The surface covered by the binder was a patchwork of helix, loop and strand, where acidic side chains lay among tryptophans, leucines and a few basic residues. It belonged to a PIN domain nuclease from an Actinomycetes toxin-antitoxin system. All structures and outcomes described here came from computation rather than measurement, and real binding may differ.

Target sequence: MSASPGTARLLLDTHVLLWWAQDSDELADDLKERIDTELEVYVSAATMWELSIKAAAGKIDLPDDLAEWAEQSGLRALPIDMTHAVLAGMLPMIHRDPFDRMLVAQALAEKLTLVTRDRFIQKYDVPILEA

Starting binder, an 82-residue miniprotein: QSKYFDVQRIYRENPEKQKELEEVIRALFELAKKYKEVFKKHKLLAEFADVKDYEEFKKRMSEKLSPKAQIFLLNDLLKEIQ

The two are predicted to dock like this:
């Protein structure tokens, strides 16, 4: 078993976070339960930034304090640091979205498993849990 | 109402997980009494530091923090105290 419940360190991509928060049928029930019960589930400052842009544009309805909501929901905050920024800039040009590039960089730097459905993200040499 | 309570159905629907969660909340209550200053300094736990009644503590904690948050906060506190 390559990943036991309660021992993996997960990083949710932005879509997976939203699907989990909304109890969306986009996520399989066993993945929802895995995210619910895993002790270390991270959400990136990059995701907070991306979602804040969408909320300001009126494209999504979010809690007034998104970062506080994430913490109260039991997610661990993952700040962006200088190492993450350099790694994100140096990634092969497989994916051009700066938010997704930051998630890949952070997963590599912090040794996290990135939970995603994005086919371009999956082309990077980064641990993936397919949503 | 926060939607995160709805997405963490396993803690509402599984008796073993419900029992685990009750034990977690009770442990947090005892830690609040013994390590009050640690609670007061914590962003998410400060408001619970002075709650003397267990049922009130349980009610307020369940309204404010998801089961997932309660569990990881207990684990983090136990590591910090040791």

The binder approached the target with its N-terminal loop and first helix, a middle loop around position 43, and its fifth helix with the loop leading into it. This starting design served as the best design so far until a candidate surpassed it.

The first candidate changed D to Y at position 76, in the fifth helix, where the aspartate formed a salt bridge with target R76. With this edit, affinity was predicted to fall sharply. The variant could not be placed on the target with confidence, probably because a bulky, neutral ring could not replace the carboxylate's pairing with arginine.

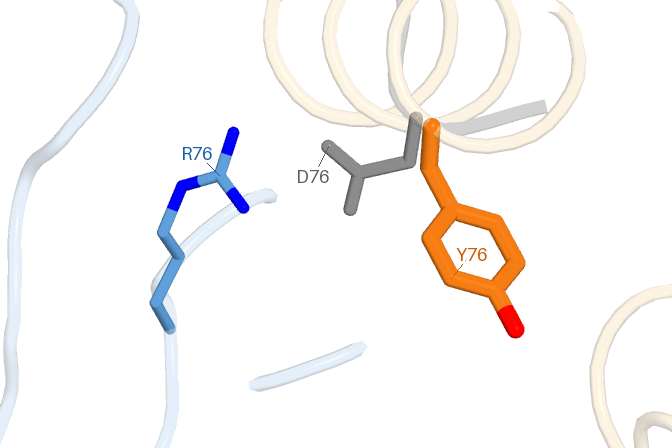
D to Y at position 76, overlaid on the earlier pose near target R76, with the old side chain in gray, the new one in orange and target residues in blue. Throughout, dashed lines are the polar contacts of just the one model drawn; a bond that most other predictions lack is treated as absent in the text.

The next candidate combined S to V at position 2, a loop residue with no lasting target contact, and K to E at position 64, in the fourth helix, which grazed target Q72. Once both were included, binding was expected to decrease, and no reliable pose emerged. Reversing a charge near an acidic surface may have been unfavorable, but such sparse contacts explained little.

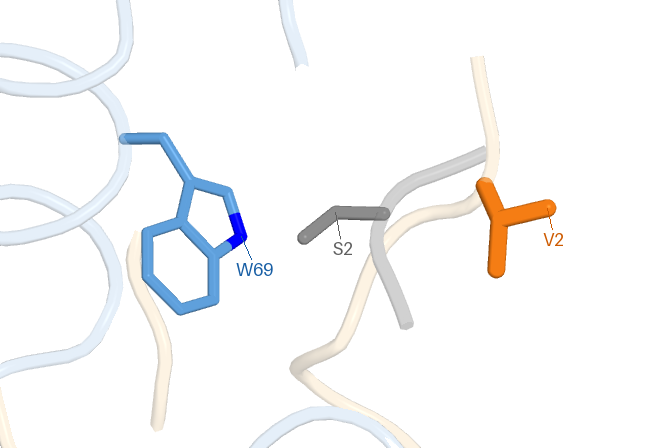
S to V at position 2, overlaid on the earlier pose near target W69.

Another edit changed F to D at position 72, in the fifth helix, whose ring rested against target G74 and R76. With aspartate in place, predicted binding was far weaker than for the best design so far, and the binding mode became uncertain. Although an acid might seem a natural partner for arginine, this site apparently needed nonpolar bulk to cover the glycine and the arginine's hydrocarbon stem.

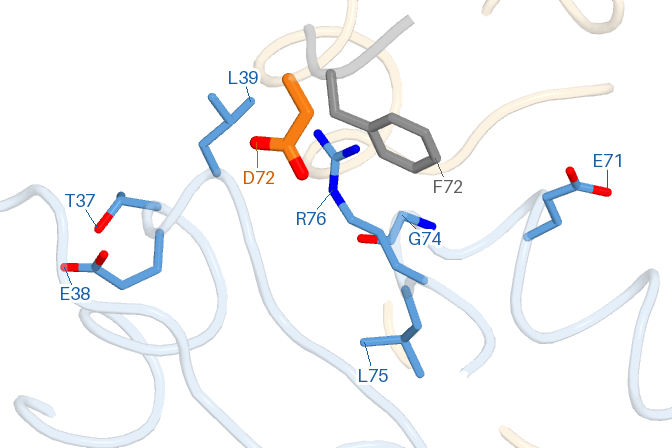
F to D at position 72, with target residues including L39, G74 and R76.

In the same helix, A to Q at position 69 replaced a methyl group that lightly touched the target from E71 to G74. Modelled binding with glutamine worsened greatly, leaving no dependable pose. The alanine's light contacts may have reflected a tight space, with little room for a longer side chain.

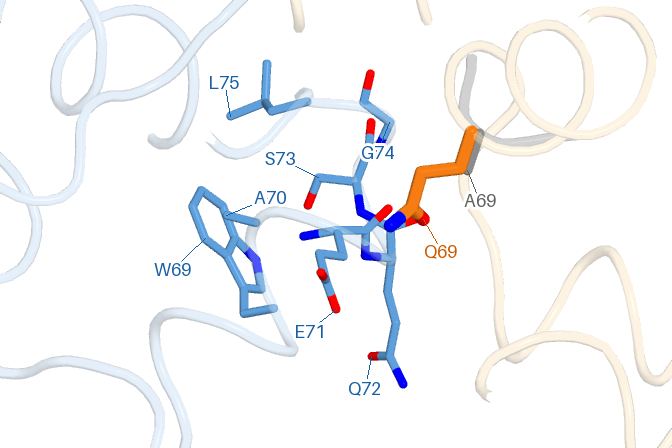
A to Q at position 69, overlaid on the earlier pose beside target residues W69 to L75.

One candidate joined Y to Q at position 4, K to Y at position 43 and F to Y at position 72. The original residues respectively packed against target W69, formed a salt bridge with target E71, and covered target G74 and R76. With these edits, affinity was predicted to drop steeply, and the complex could not be modelled confidently. Losing an aromatic contact, losing a charge pair or adding a hydroxyl could each have contributed.

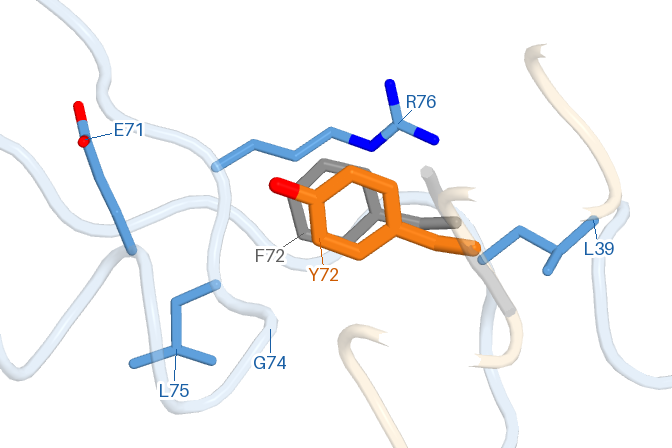
F to Y at position 72, with target residues including L39, G74 and R76.

The edit S to T at position 66 lay in the loop before the fifth helix. The serine made a backbone-to-backbone hydrogen bond with target Q72, further hydrogen bonded to the backbone of target Q72 and S73, and nestled against the latter. Once threonine was substituted, binding was expected to decrease, with no well-defined pose. The hydroxyl survived, so branching next to the backbone may have disturbed this close approach.

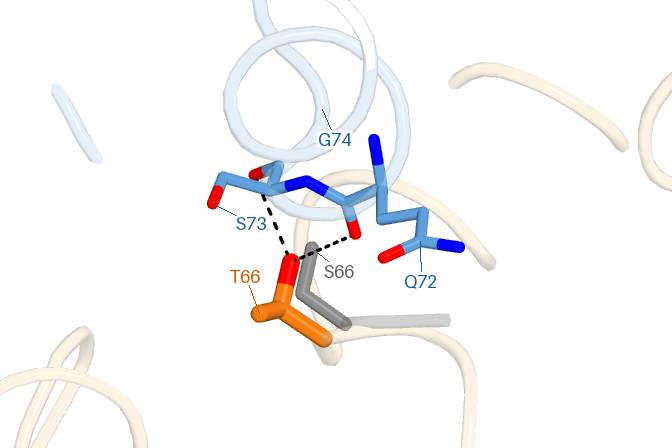
S to T at position 66, beside target Q72, S73 and G74.

The following candidate carried Y to F at position 4, Q to Y at position 8 and K to V at position 64. Binder Y4 lay against target W69, and binder K64 brushed target Q72. Binder Q8 packed against target W20 and D36 and hydrogen bonded to the backbone of target S73. With all three in place, predicted binding was weaker and the pose unresolved. A rigid ring may have fitted the glutamine's site poorly, although that edit was not tested alone.

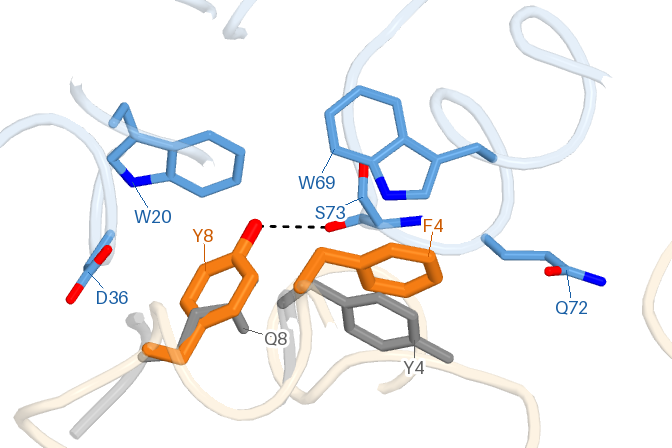
Y to F at position 4 and Q to Y at position 8, with target W20, D36, W69, Q72 and S73.

Next came V to E at position 7, K to N at position 43 and F to E at position 72. The valine had leaned on target D23, the lysine had paired with target E71, and the phenylalanine had covered target G74 and R76. Computed binding with this set worsened greatly, and no trustworthy pose was found. Adding two acids and removing a lysine plausibly increased repulsion from the target's carboxylates, besides sacrificing nonpolar packing.

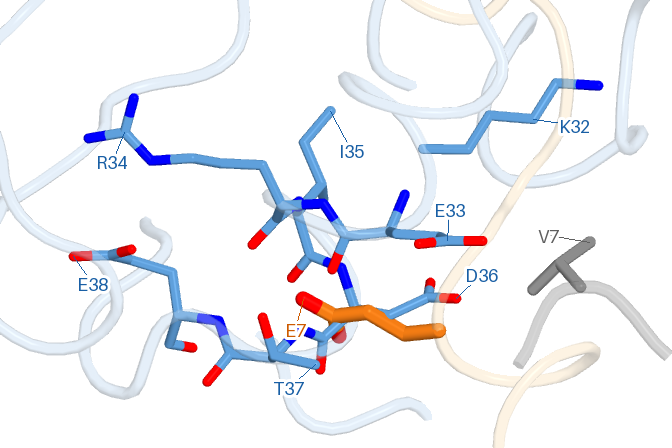
V to E at position 7, overlaid on the earlier pose near target residues K32 to E38.

The edit D to T at position 6 altered an N-terminal loop residue that had no persistent contact with the target. With this edit, affinity was predicted to increase. The threonine packed against target A21, and their backbones formed a hydrogen bond. Binder Y4 gained packing on target L62 and binder K68 on target D36, while binder V7 drew away from target D23. Removing a negative charge may have let the loop settle nearer this acidic region. The candidate became the best design so far, and later edits were built on it.

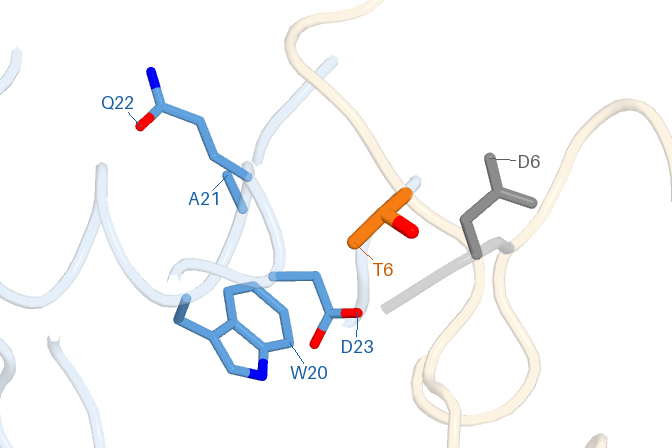
D to T at position 6, beside target W20, A21, Q22 and D23.

In that design, Y to N at position 4 replaced the ring that now rested on target L62. Once asparagine was introduced, binding was expected to decrease relative to the best design so far. The new side chain only skimmed target W69. Binder V7 picked up contacts with target A21 and D23, but binder I10 lost its packing on target T37. A short amide probably could not cover the hydrophobic patch as tyrosine had.

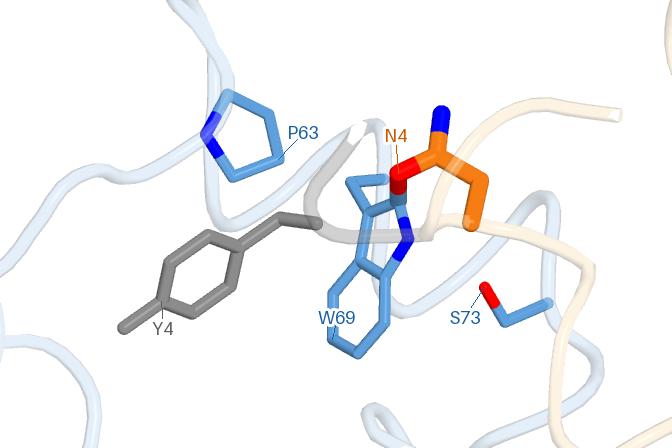
Y to N at position 4, with the earlier binder overlaid on the new pose near target P63, W69 and S73.

A further candidate combined F to M at position 5, L to M at position 65 and K to A at position 68. The phenylalanine grazed target A21 and W69, and the leucine packed on target Q72. The lysine, in the fifth helix, lay against target W20, D36, V41 and G74 and hydrogen bonded to the backbone of target I35 and E38. With these edits in place, predicted binding was far weaker, and the pose was uncertain. Truncating so well connected a lysine was the likeliest cause, though the methionines could not be excluded.

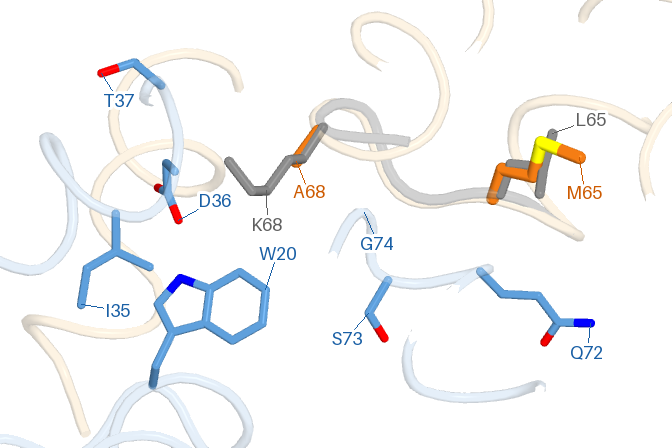
K to A at position 68 and L to M at position 65, overlaid on the earlier pose with target residues including W20, I35, D36, Q72 and G74.

The edits S to Q at position 2 and R to S at position 9 were made together. Binder S2 just reached target D61, while binder R9, in the first helix, formed salt bridges with target D23 and D29 despite the nearby positive charge of target K32. Modelled binding with this pair worsened. The new glutamine brushed target P63 and the new serine target D36, while binder Y4 and I10 lost their packing on target L62 and T37 respectively. The arginine's attraction to the acids had probably outweighed its repulsion from the lysine.

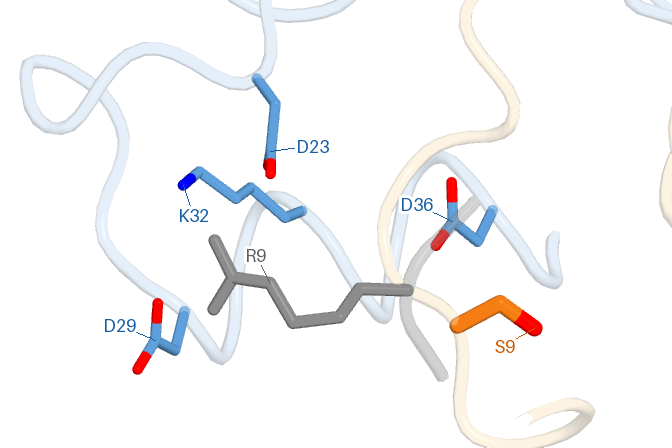
R to S at position 9, with target D23, D29, K32 and D36.

Another pair was Y to F at position 11, which lightly touched target D36 and T37, and D to E at position 76, the partner of target R76. With both edits, affinity was predicted to fall sharply, and no credible pose remained. Since the charge was preserved, the salt bridge may have depended on aspartate's shorter reach, or the tyrosine hydroxyl may have mattered more than its contacts suggested.

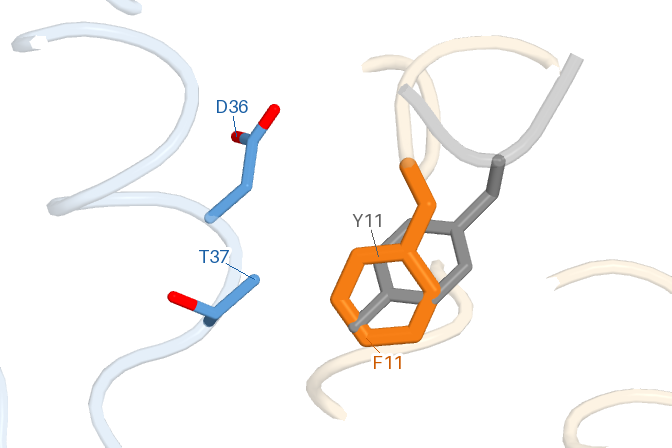
Y to F at position 11, beside target D36 and T37.

The next candidate brought together I to V at position 10, F to M at position 72 and N to H at position 75. The isoleucine packed on target E33, D36 and T37, the phenylalanine at this stage on target G74, and the asparagine on target L39. Once these edits were included, binding was expected to increase. The valine kept target E33 and D36, while binder Y11 took up packing on target T37. The methionine spanned target G74 and R76, and the histidine stayed against target L39. Flexible, nonpolar methionine may have suited the site that aspartate had not, but no single edit could be credited. All three were carried forward in the new best design so far.

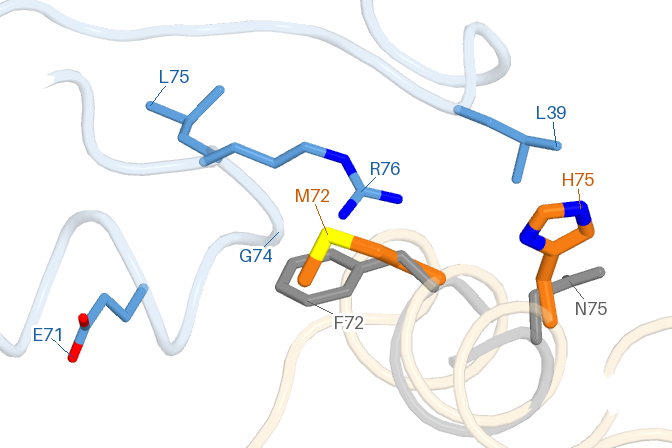
F to M at position 72 and N to H at position 75, with target residues including L39, G74 and R76.

Then came V to G at position 7, which by now made no regular target contact, and I to V at position 71, in the fifth helix, which grazed target L39. With the smaller residues in place, predicted binding was stronger. The glycine lightly touched target A21 and D23, the valine still skimmed target L39, and binder K3 gained a salt bridge with target D61. Glycine may have freed the loop to make that pairing, although the edits were not separated. This candidate became the best design so far.

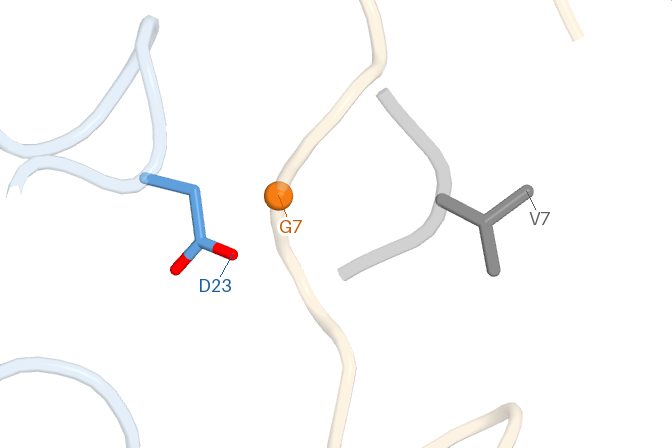
V to G at position 7, with the earlier binder overlaid on the new pose near target D23.

A subsequent candidate combined A to E at position 27, R to Q at position 60 and S to E at position 66. The first two, in the second and fourth helices, had no stable target contacts, whereas the serine hydrogen bonded to the backbone of target Q72 and S73. Computed binding with these edits held about level. The glutamate at position 66 kept the backbone-to-backbone bond with target Q72 and the packing on target S73, but lost the serine's other hydrogen bonds. Binder F5 and T6 made contact with target A21, and binder A69 with target Q72, while binder K3 lost its salt bridge and binder Y4 its packing on target W69. Gains and losses may have cancelled, and the edits were not retained.

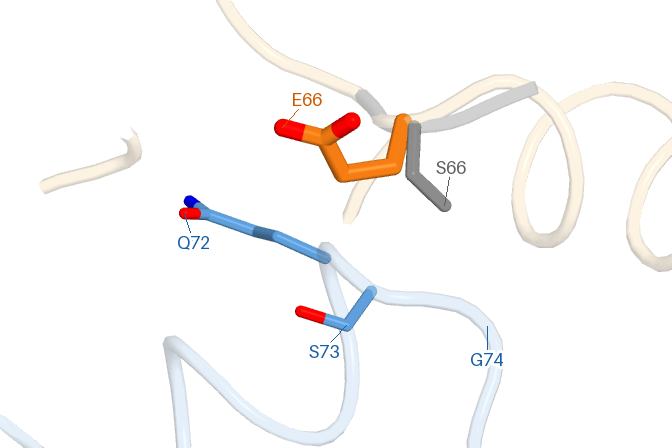
S to E at position 66, beside target Q72, S73 and G74.

The best design overall therefore carried D to T at position 6, V to G at position 7, I to V at positions 10 and 71, F to M at position 72 and N to H at position 75. It had a confidently modelled interface and was predicted to bind far better than the starting design.

Final binder: QSKYFTGQRVYRENPEKQKELEEVIRALFELAKKYKEVFKKHKLLAEFADVKDYEEFKKRMSEKLSPKAQVMLLHDLLKEIQ

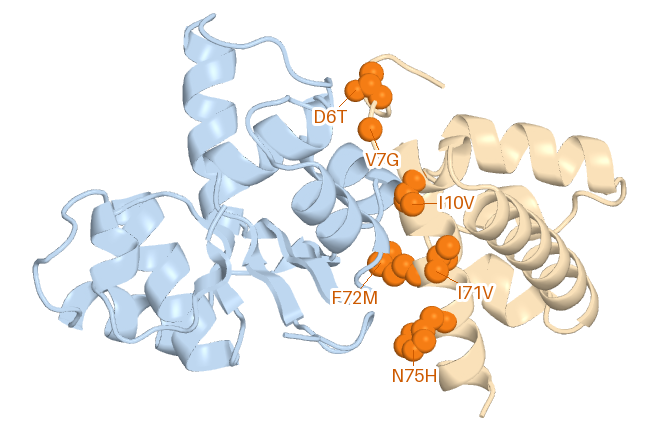
The final complex, with the target in pale blue, the binder in pale orange and side chains that differ from the start as orange spheres.

Taken together, the predictions favored a binder that met the target's charges with opposite ones: K3, R9 and K43 facing target D61, D23 and D29, and E71 respectively, and aspartate at position 76 facing target R76. They favored tyrosine at position 4 over target L62, P63 and W69, and nonpolar bulk such as methionine at position 72 over target G74 and R76. Binder Q8 and K68 supplied both packing and hydrogen bonds to the target backbone, although their importance, like that of K43 and R9, was inferred from combined edits. Small alanine was preferred at position 69, an unbranched residue at position 66, and neutral threonine at position 6, with glycine beside it in the best design. The changes to avoid, on these predictions, were an acid at position 72, a short polar residue at position 4, crowding near target Q72 to G74 from position 69, and the loss of the established salt bridges.